The target is a carrier domain-containing protein from Paenibacillus, possibly a single domain of it: MTNSTDQALFQTVREAVVTVMKRNVELNENTKLSDEGLDSITTVRLLVQLEKKLSIQFREEDLTLDNFVTISSIMAMLGKYGVTA

The starting binder is an antibody Fv with a heavy chain (HC) and a light chain (LC): VH: EVQLQESGPSLVKPSQTLSLTCSVTGDLKIILVLSWIRKFPGNKLEYMGYIELGGKTNYHPSLKSRISITRDTSKNQYYLQLNSVTTEDTATYYCARLAMDYWGQGTSVTVSS VL: DIVLTQSPATLSVTPGDSVSLSCRASQSIGDALHWYQQKSHESPRLLIKYADLLLSGIPSRFSGSGSGTDFTLSINSVETEDFGMYFCQQQYSNAFTFGGGTKLEIK

Predicted starting complex, target first:
Amino acid sequence: MTNSTDQALFQTVREAVVTVMKRNVELNENTKLSDEGLDSITTVRLLVQLEKKLSIQFREEDLTLDNFVTISSIMAMLGKYGVTA
Amino acid sequence: EVQLQESGPSLVKPSQTLSLTCSVTGDLKIILVLSWIRKFPGNKLEYMGYIELGGKTNYHPSLKSRISITRDTSKNQYYLQLNSVTTEDTATYYCARLAMDYWGQGTSVTVSS
Amino acid sequence: DIVLTQSPATLSVTPGDSVSLSCRASQSIGDALHWYQQKSHESPRLLIKYADLLLSGIPSRFSGSGSGTDFTLSINSVETEDFGMYFCQQQYSNAFTFGGGTKLEIK
């Protein structure tokens, strides 16, 4: 079931990704972000954007590229932090 | 948990190459960007450069002609080489992880005849 | 290169005083400014990231503010453990740079 909380979180994460990538790309929840140019330095910047936008601090074990493959992957990881709209 | 420790010679002669190792314990996957920083006498810090998980490097322009940062994932190690050193390269050298800012303890290097 | 100018170079205070340390960037860096503390014989420790995000475990007497070119680290009621060097760092560009530092010392 897709609900408005998931859609709001998707848009928040999508906006953060677009901001750090500094180009207009079309992203859905399954787009492989490395194919669109997300590298390790931009992933570090994305982490901070998400921390600011969502008022969280990421735990060390979550800071792997495996959690940043797609927007869907990021949203699944964010579930651990109790992020809701 | 990831821990970082620098090692290498404490004394290097001018014109030689300084070679340092950053040894990592723990899961390398959580080191997205590994950096080298140095602190000069007089408490000045200089960011030297970094290496990304995929191997891509970025060096401070003032060092670009002399610096090399590499890694060996099979040994859990990162390396700094600085060519053609002078006494002005005397400093404490640190490796640090960028995503969760964690620094090694530092290693002091003196460049002297 | 983005130059960060820290002032004052040295700040002499008595424990209990409240202080502000300045960092000025040579161009706008948005909020991509970090604050580090380094005590004698220790590695630098990150206090504040992205201008105002206080790291977990750092005492609440520390705070950061600013954006663009002017940034401030504030310490409300300095404690004896706070003396040491303070550095700002920008990560706006991939050519990261540090400020020259402010030494916080006992009067």

Numbering runs sequentially along each chain, and residues without an HC or LC label belong to the target. Every structure and every effect on binding here is a computational prediction, not a measurement.

The site centres on a helical stretch from Ser40 to Lys52, which displays hydrophobic Ile41, Val44, Leu47 and Val48 alongside charged Arg45, Glu51 and Lys52. Asp39 precedes it, and the segment from Gln57 to Asp66 adds Glu60, Leu63, Thr64 and Leu65. At the start, the HC covers Asp39 to Val44 and Glu60 to Leu65, while the LC mainly meets Arg45 to Gln57. Each variant is made from, and compared with, the best design so far, called the incumbent.

The first variant combines LC D31P, Y50V and S56P, and predicted binding is about the same. In CDR-L1, LC Pro31 trades the aspartate's salt bridge with Lys52 for packing against it. In CDR-L2, LC Val50 keeps the tyrosine's contact with Val48 and its backbone hydrogen bond to Lys52, while LC Pro56 rests on Gln57 instead of hydrogen bonding to it. New packing may offset the lost polar contacts. The starting design remains the incumbent.

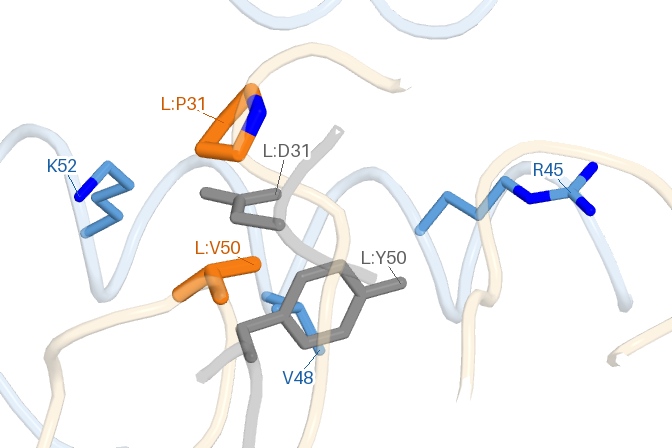
LC Y50V and D31P near Arg45, Val48 and Lys52, with old side chains in gray, new ones in orange and target residues in blue. These views use one predicted model apiece and draw its polar contacts as dashes; a bond that most other predictions lack is treated as absent in the text.

With LC L55D, the modelled interface is essentially unchanged. This CDR-L2 leucine only grazes Gln57, and the aspartate has no consistent partner, so there seems to be little at stake. The leucine stays.

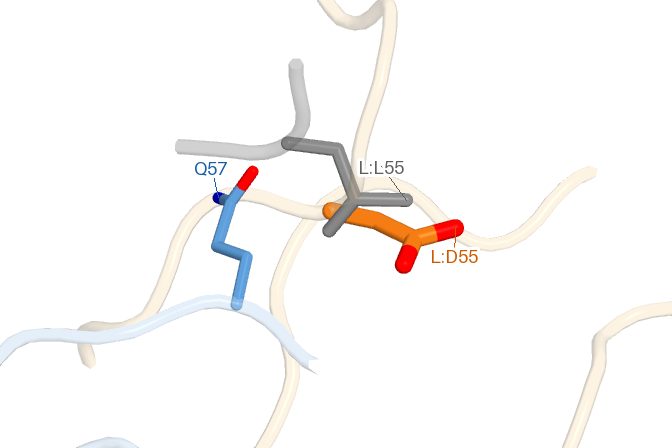
LC L55D beside Gln57.

HC I30K, HC M100E and LC Q91V together give a comparable predicted binder. HC Lys30, in CDR-H1, extends the isoleucine's contact with Glu60 to Glu61. HC Glu100, in CDR-H3, still lies against Leu63 but brings a negative charge close to Glu60. LC Val91, in CDR-L3, retains the backbone hydrogen bond to Arg45. Favorable and unfavorable charge effects could be cancelling, and none of the three is adopted.

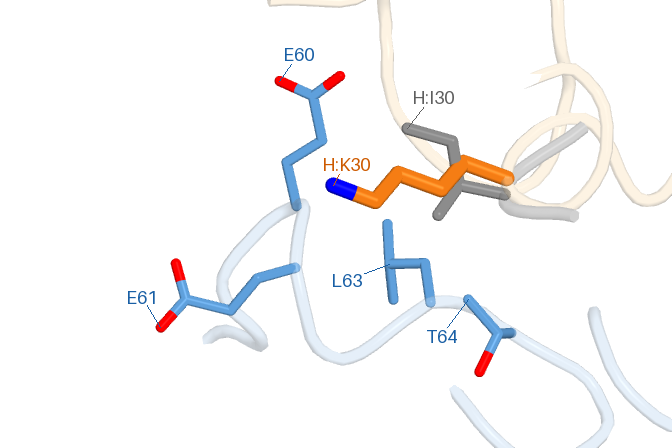
HC I30K with Glu60, Glu61, Leu63 and Thr64.

The variant with HC V33M, Y50H and R97L is expected to be a much weaker binder. In the incumbent, HC Val33 of CDR-H1 and HC Tyr50 of CDR-H2 both lean on Ile41, and HC Arg97 of CDR-H3 forms a salt bridge with Glu60. Leucine cannot supply that charge, and the other replacements reshape the surface facing Ile41. No reliable pose emerges, so the blame cannot be divided.

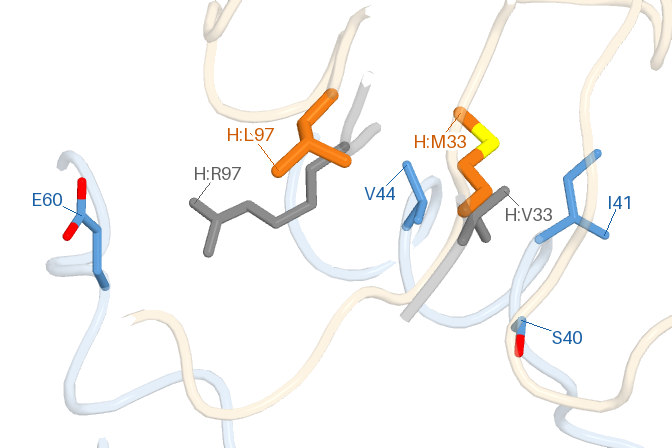
HC V33M and R97L with Ser40, Ile41, Val44 and Glu60.

With HC V33N, HC E52R and LC Y50D, the modelled interface deteriorates sharply, and the binder cannot be placed with confidence. Arginine might seem a natural partner for Asp39, but it is bulkier than HC Glu52, which hydrogen bonds to the Ser40 backbone. The other replacements put polar groups where side chains had covered Ile41 and Val48. Either kind of mismatch could contribute.

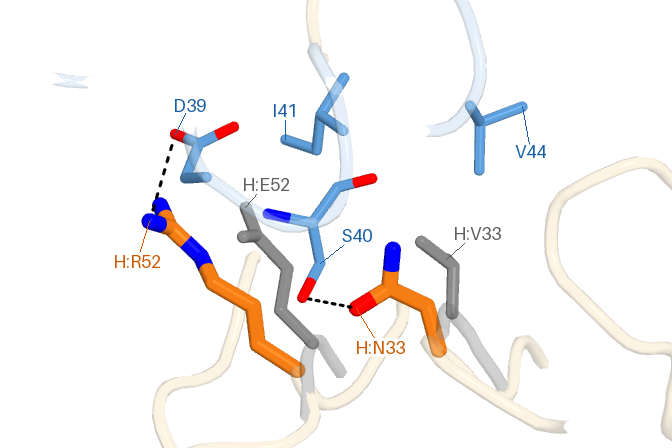
HC E52R and V33N with Asp39, Ser40, Ile41 and Val44.

HC L53P, HC A99I and LC L54F leave predicted binding roughly level. In CDR-H2, HC Pro53 touches Ser40 but lacks the leucine's backbone hydrogen bond to it and its contact with Leu65. HC Ile99 in CDR-H3 is as loosely engaged as the alanine, and LC Phe54 keeps a backbone hydrogen bond to Gln57. HC Ile31 gains contacts with Leu63 and Thr64 as HC Leu32 loses others, which suggests an even exchange. The incumbent holds.

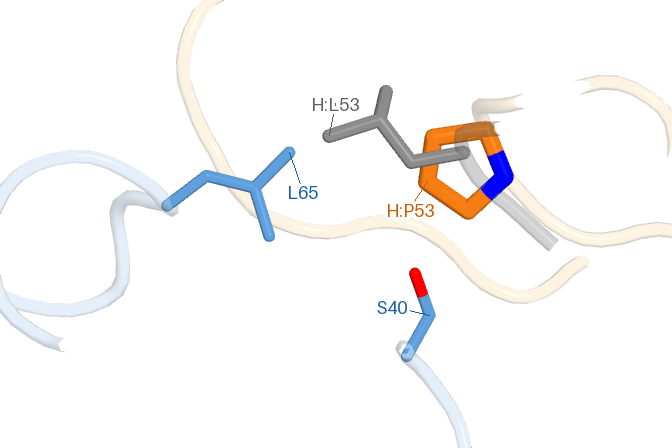
HC L53P with Ser40 and Leu65.

HC I30K on its own gives a better predicted binder and becomes the incumbent. The isoleucine packed against Glu60, whereas the lysine only brushes Glu60, Glu61, Leu63 and Thr64, and HC Met100 gains contact with Glu60. These contacts hardly explain the gain, although a positive charge plausibly suits this acidic patch. The result also suggests that the lysine's two earlier companions, taken together, masked its benefit.

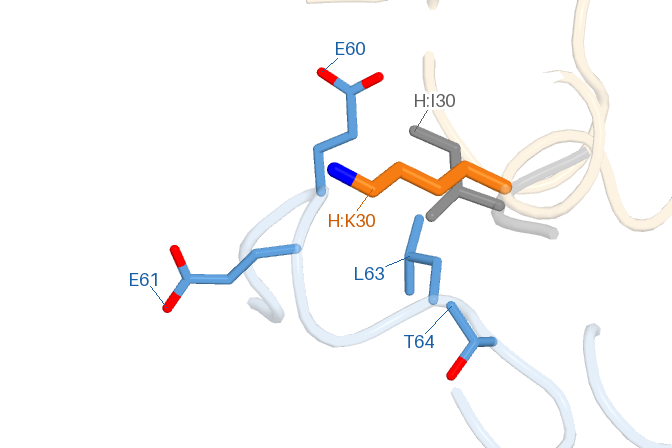
HC I30K near Glu60, Glu61, Leu63 and Thr64.

Combining HC K30R, L32I and K56N yields a poorer predicted binder. HC Arg30 keeps the positive charge and lies against Glu60. However, HC Leu32 of CDR-H1 had touched Val44, Thr64 and Leu65 and made a backbone hydrogen bond to Ser40, and the isoleucine merely skims Ser40. Isoleucine branches closer to the backbone, so the two isomers need not fit the same space. HC Asn56 also gives up CDR-H2's salt bridge with Asp39, a second possible cause.

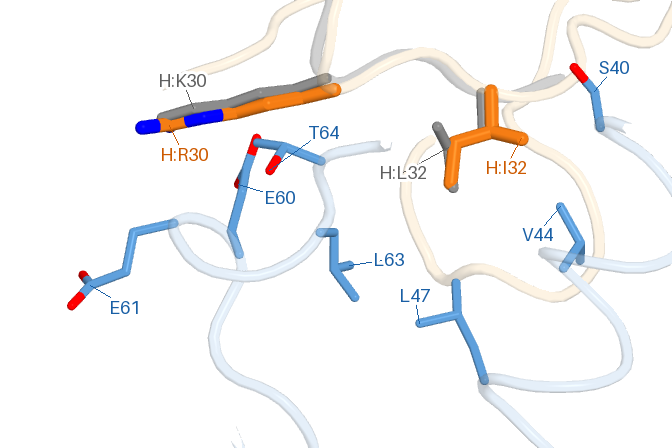
HC L32I and K30R with target residues including Ser40, Val44, Glu60 and Thr64.

With HC A99L, HC M100Y and LC Q91S, the modelled interface improves, and all three are carried forward. HC Leu99 reaches Val48 as well as Val44. Where the methionine touched Glu60 and Leu63, HC Tyr100 lies across Leu47, Val48, Glu51 and Leu63 and hydrogen bonds to Glu51. A ring with a polar tip suits a hydrophobic patch edged by a carboxylate. LC Ser91 makes a backbone hydrogen bond to Arg45, and HC Lys29 gains a salt bridge with Asp66. The tyrosine is an attractive explanation, but its effect is not isolated.

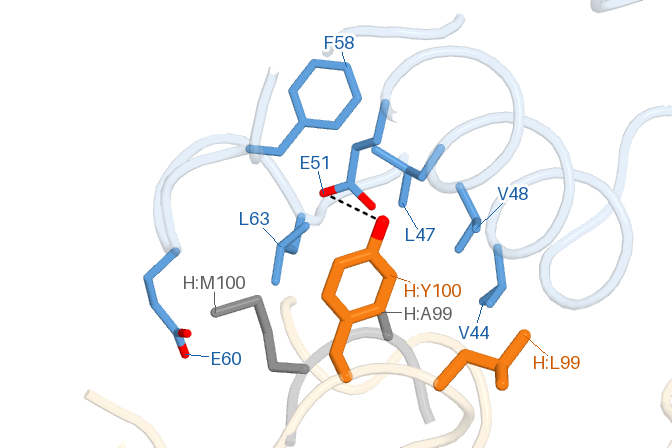
HC M100Y and A99L with target residues including Val44, Leu47, Val48, Glu51 and Leu63.

HC L99F with LC S91D and Y92L makes a far poorer predicted binder. Locally the changes look reasonable: HC Phe99 adds contact with Arg45, LC Asp91 forms a salt bridge to it, and LC Leu92 preserves a backbone hydrogen bond to Lys22. Yet HC Tyr100 comes away from Leu47 and Val48, and HC Glu52 loses its hydrogen bond to the Ile41 backbone. The new contacts may come at the expense of more valuable ones nearby.

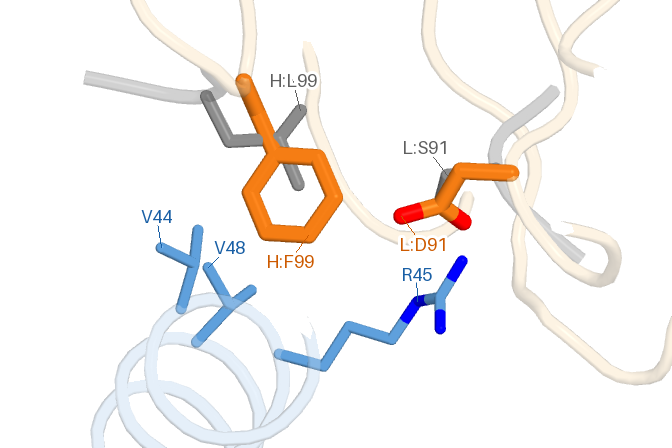
HC L99F and LC S91D with Val44, Arg45 and Val48.

LC L54R makes no appreciable difference to predicted binding. The leucine has no persistent contact in the incumbent, and the arginine hydrogen bonds to Gln57 through its backbone. That bond needs no particular side chain, which may be why the position seems indifferent. The replacement is not kept.

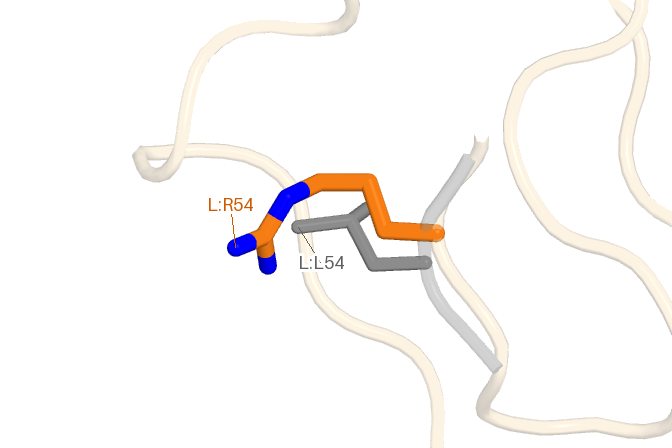
LC L54R, with no target residue close enough to be drawn.

The variant carrying HC E52Q, LC L55A and LC S93N is expected to be a stronger binder and takes over as the incumbent. HC Glu52 held a negative charge near Asp39. Glutamine, similar in shape but neutral and able to donate hydrogen bonds, keeps the bonds to the Ser40 and Ile41 backbone and adds bonds to Asp39 and Ser40. HC Tyr100 also gains one to the Val48 backbone. LC positions 55 and 93 remain marginal to Gln57 and Arg45, respectively, so the glutamine is the likeliest contributor, though it is not tested alone.

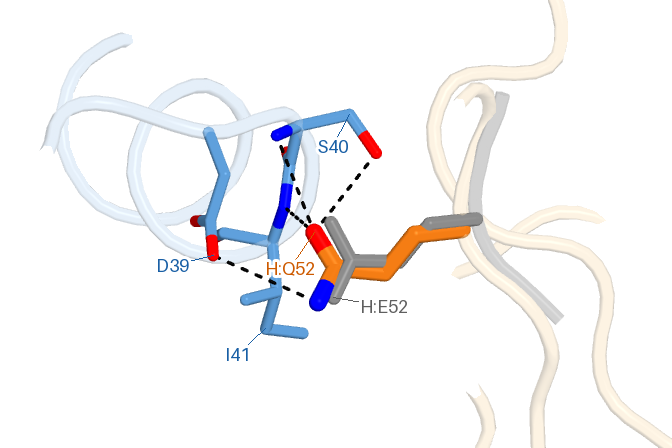
HC E52Q with Asp39, Ser40 and Ile41.

HC L32I, L98T and Y100F cause the modelled interface to deteriorate greatly. HC Thr98 still touches Val44, as the leucine did, but HC Ile32 keeps only Val44 from a footprint that ran from Ser40 to Leu65. HC Phe100 lacks the hydroxyl that can bond to Glu51, and it makes no stable contact at all. The hydroxyl may help seat the ring, although the other replacements could also dislodge it.

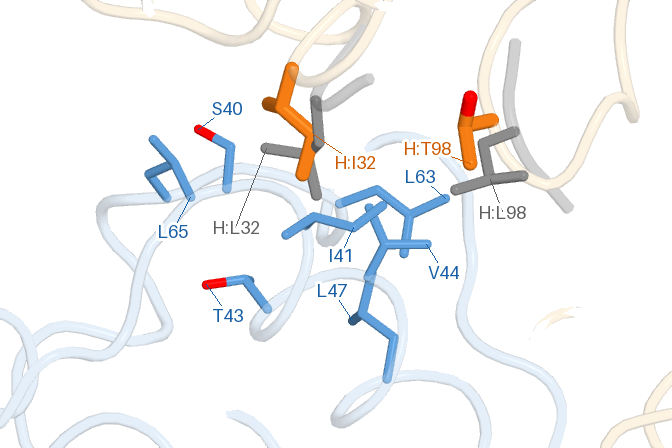
HC L32I and L98T with target residues including Ser40, Val44, Leu63 and Leu65.

With LC Y50R, L54I and S56R, predicted binding holds about steady. LC Arg50 retains the tyrosine's contacts with Val48 and Lys52 and adds a hydrogen bond to Gln49, but puts a like charge near Lys52. LC Ile54 and LC Arg56 both hydrogen bond with Gln57, which their predecessors scarcely reached. Extra bonds at this edge appear to bring little net benefit, and the incumbent stands.

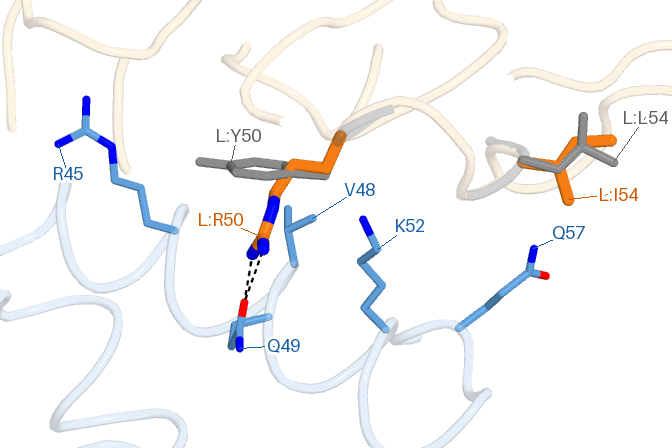
LC Y50R and L54I with Arg45, Val48, Gln49, Lys52 and Gln57.

HC L32F, Q52E and Y100M together are expected to weaken binding. HC Phe32 reaches further, to Leu47 and Phe68, but loses the backbone hydrogen bond to Ser40. The other two replacements restore starting residues: HC Glu52 again sets its charge against Asp39, and HC Met100 touches Leu47 and Leu63 without the tyrosine's hydrogen bonds. Broad hydrophobic contact apparently does not make up for these losses.

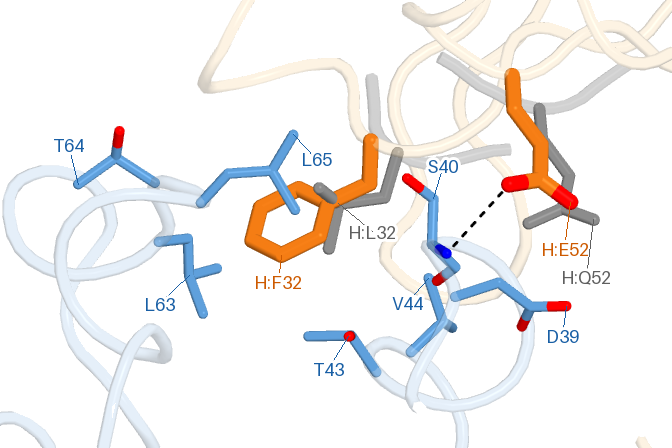
HC L32F and Q52E with target residues including Asp39, Ser40, Val44 and Leu65.

The combination of HC L99S, LC A55L and LC S56G is a much poorer predicted binder. The small, polar HC Ser99 hardly reaches Val44, and HC Leu32 loses contact with Ser40 and Leu63. LC Leu55 stays peripheral, while LC Gly56 makes a backbone hydrogen bond to Gln57. Since LC positions 55 and 56 have tolerated other changes, lost packing in CDR-H3 is the more plausible cause.

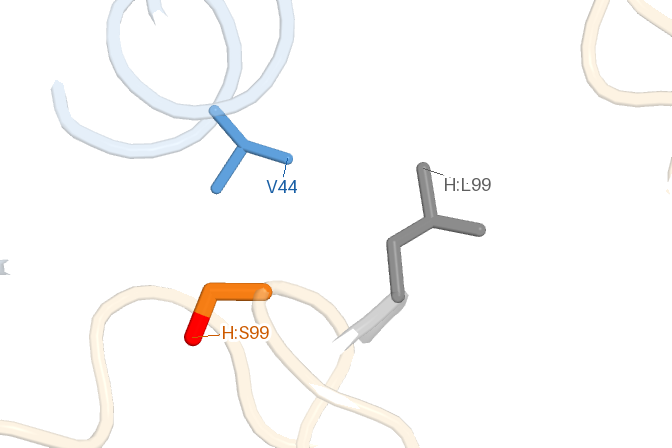
HC L99S beside Val44, with the old binder laid onto the new pose.

LC S91V alone is expected to give a far weaker binder. Its backbone hydrogen bond to Arg45 survives, so its own contacts do not explain the result. Elsewhere, HC Leu32 pulls away from Ser40 and Leu63, HC Gln52 loses a hydrogen bond to Ser40, and HC Asp101 comes close to Glu60. A branched side chain may shift how the loops sit together. Valine was tolerated here in an earlier combination, so its cost probably depends on the surrounding residues.

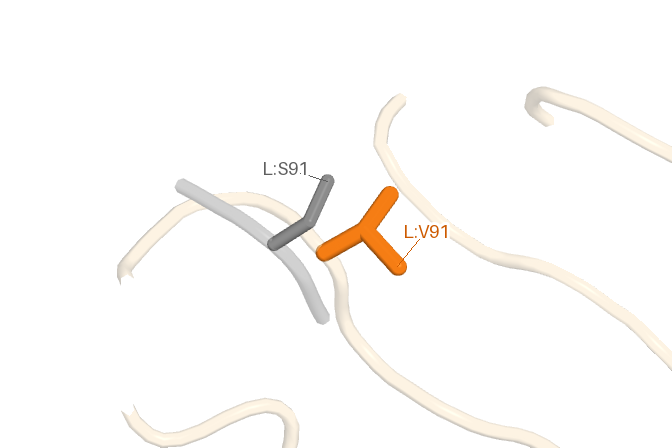
LC S91V, with no target residue near enough to be shown.

With HC K29R, N58S and L99P, the modelled interface deteriorates substantially. HC Arg29 preserves the salt bridge with Asp66 and adds contact with Thr64, while HC position 58 stays out of contact. HC Pro99 leaves Val44 for Leu47 and Leu63, and HC Leu32 again loses Ser40 and Leu63. Proline's constrained backbone may reshape CDR-H3, though it is not tested separately.

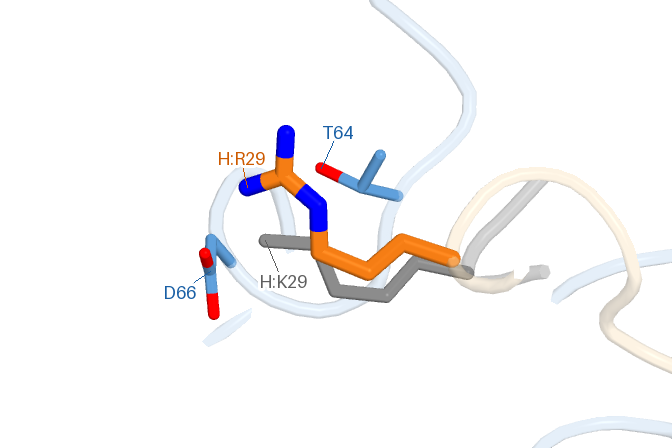
HC K29R with Thr64 and Asp66.

The best design overall is therefore the incumbent that carries HC I30K, E52Q, A99L and M100Y with LC L55A, Q91S and S93N. It is a far better predicted binder than the start, and its interface is modelled with confidence.

Its sequence is: VH: EVQLQESGPSLVKPSQTLSLTCSVTGDLKKILVLSWIRKFPGNKLEYMGYIQLGGKTNYHPSLKSRISITRDTSKNQYYLQLNSVTTEDTATYYCARLLYDYWGQGTSVTVSS VL: DIVLTQSPATLSVTPGDSVSLSCRASQSIGDALHWYQQKSHESPRLLIKYADLLASGIPSRFSGSGSGTDFTLSINSVETEDFGMYFCQQSYNNAFTFGGGTKLEIK

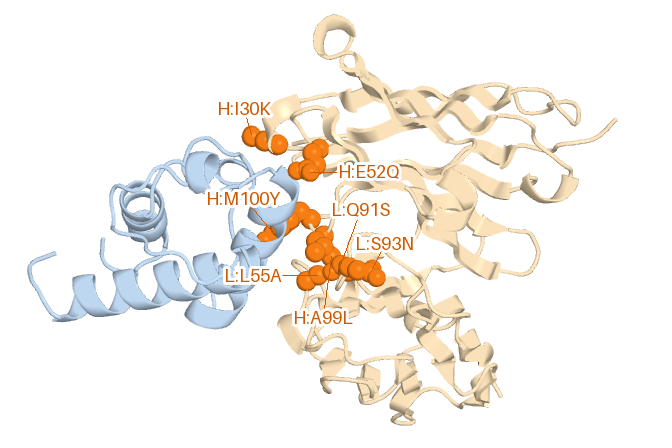
The whole final complex, with the target in pale blue, the binder in pale orange and side chains that differ from the start as orange spheres.

For this target, the predictions favor close hydrophobic packing on the helix, bordered by well-matched polar groups. HC Leu32 spans Ser40, Val44 and Leu63 to Leu65, HC Leu98 and HC Leu99 cover Val44, and HC Val33 and HC Tyr50 meet Ile41. HC position 100 suits a tyrosine, which covers Leu47, Val48 and Leu63 while bonding to Glu51. Beside Asp39, a neutral amide is favored at HC position 52. The acidic patch of Glu60, Glu61 and Asp66 suits positive side chains at HC positions 29, 30 and 97. CDR-L2 is comparatively permissive, especially near Gln57.

The predictions argue most directly against exchanging LC Ser91 for valine in this design. With less certainty, because the replacements come in groups, they also disfavor isoleucine or phenylalanine at HC position 32, a charged residue at HC position 52, serine, proline or phenylalanine at HC position 99, and giving up HC Tyr100. An added salt bridge or hydrogen bond seems to be worth little if the central HC packing loosens with it.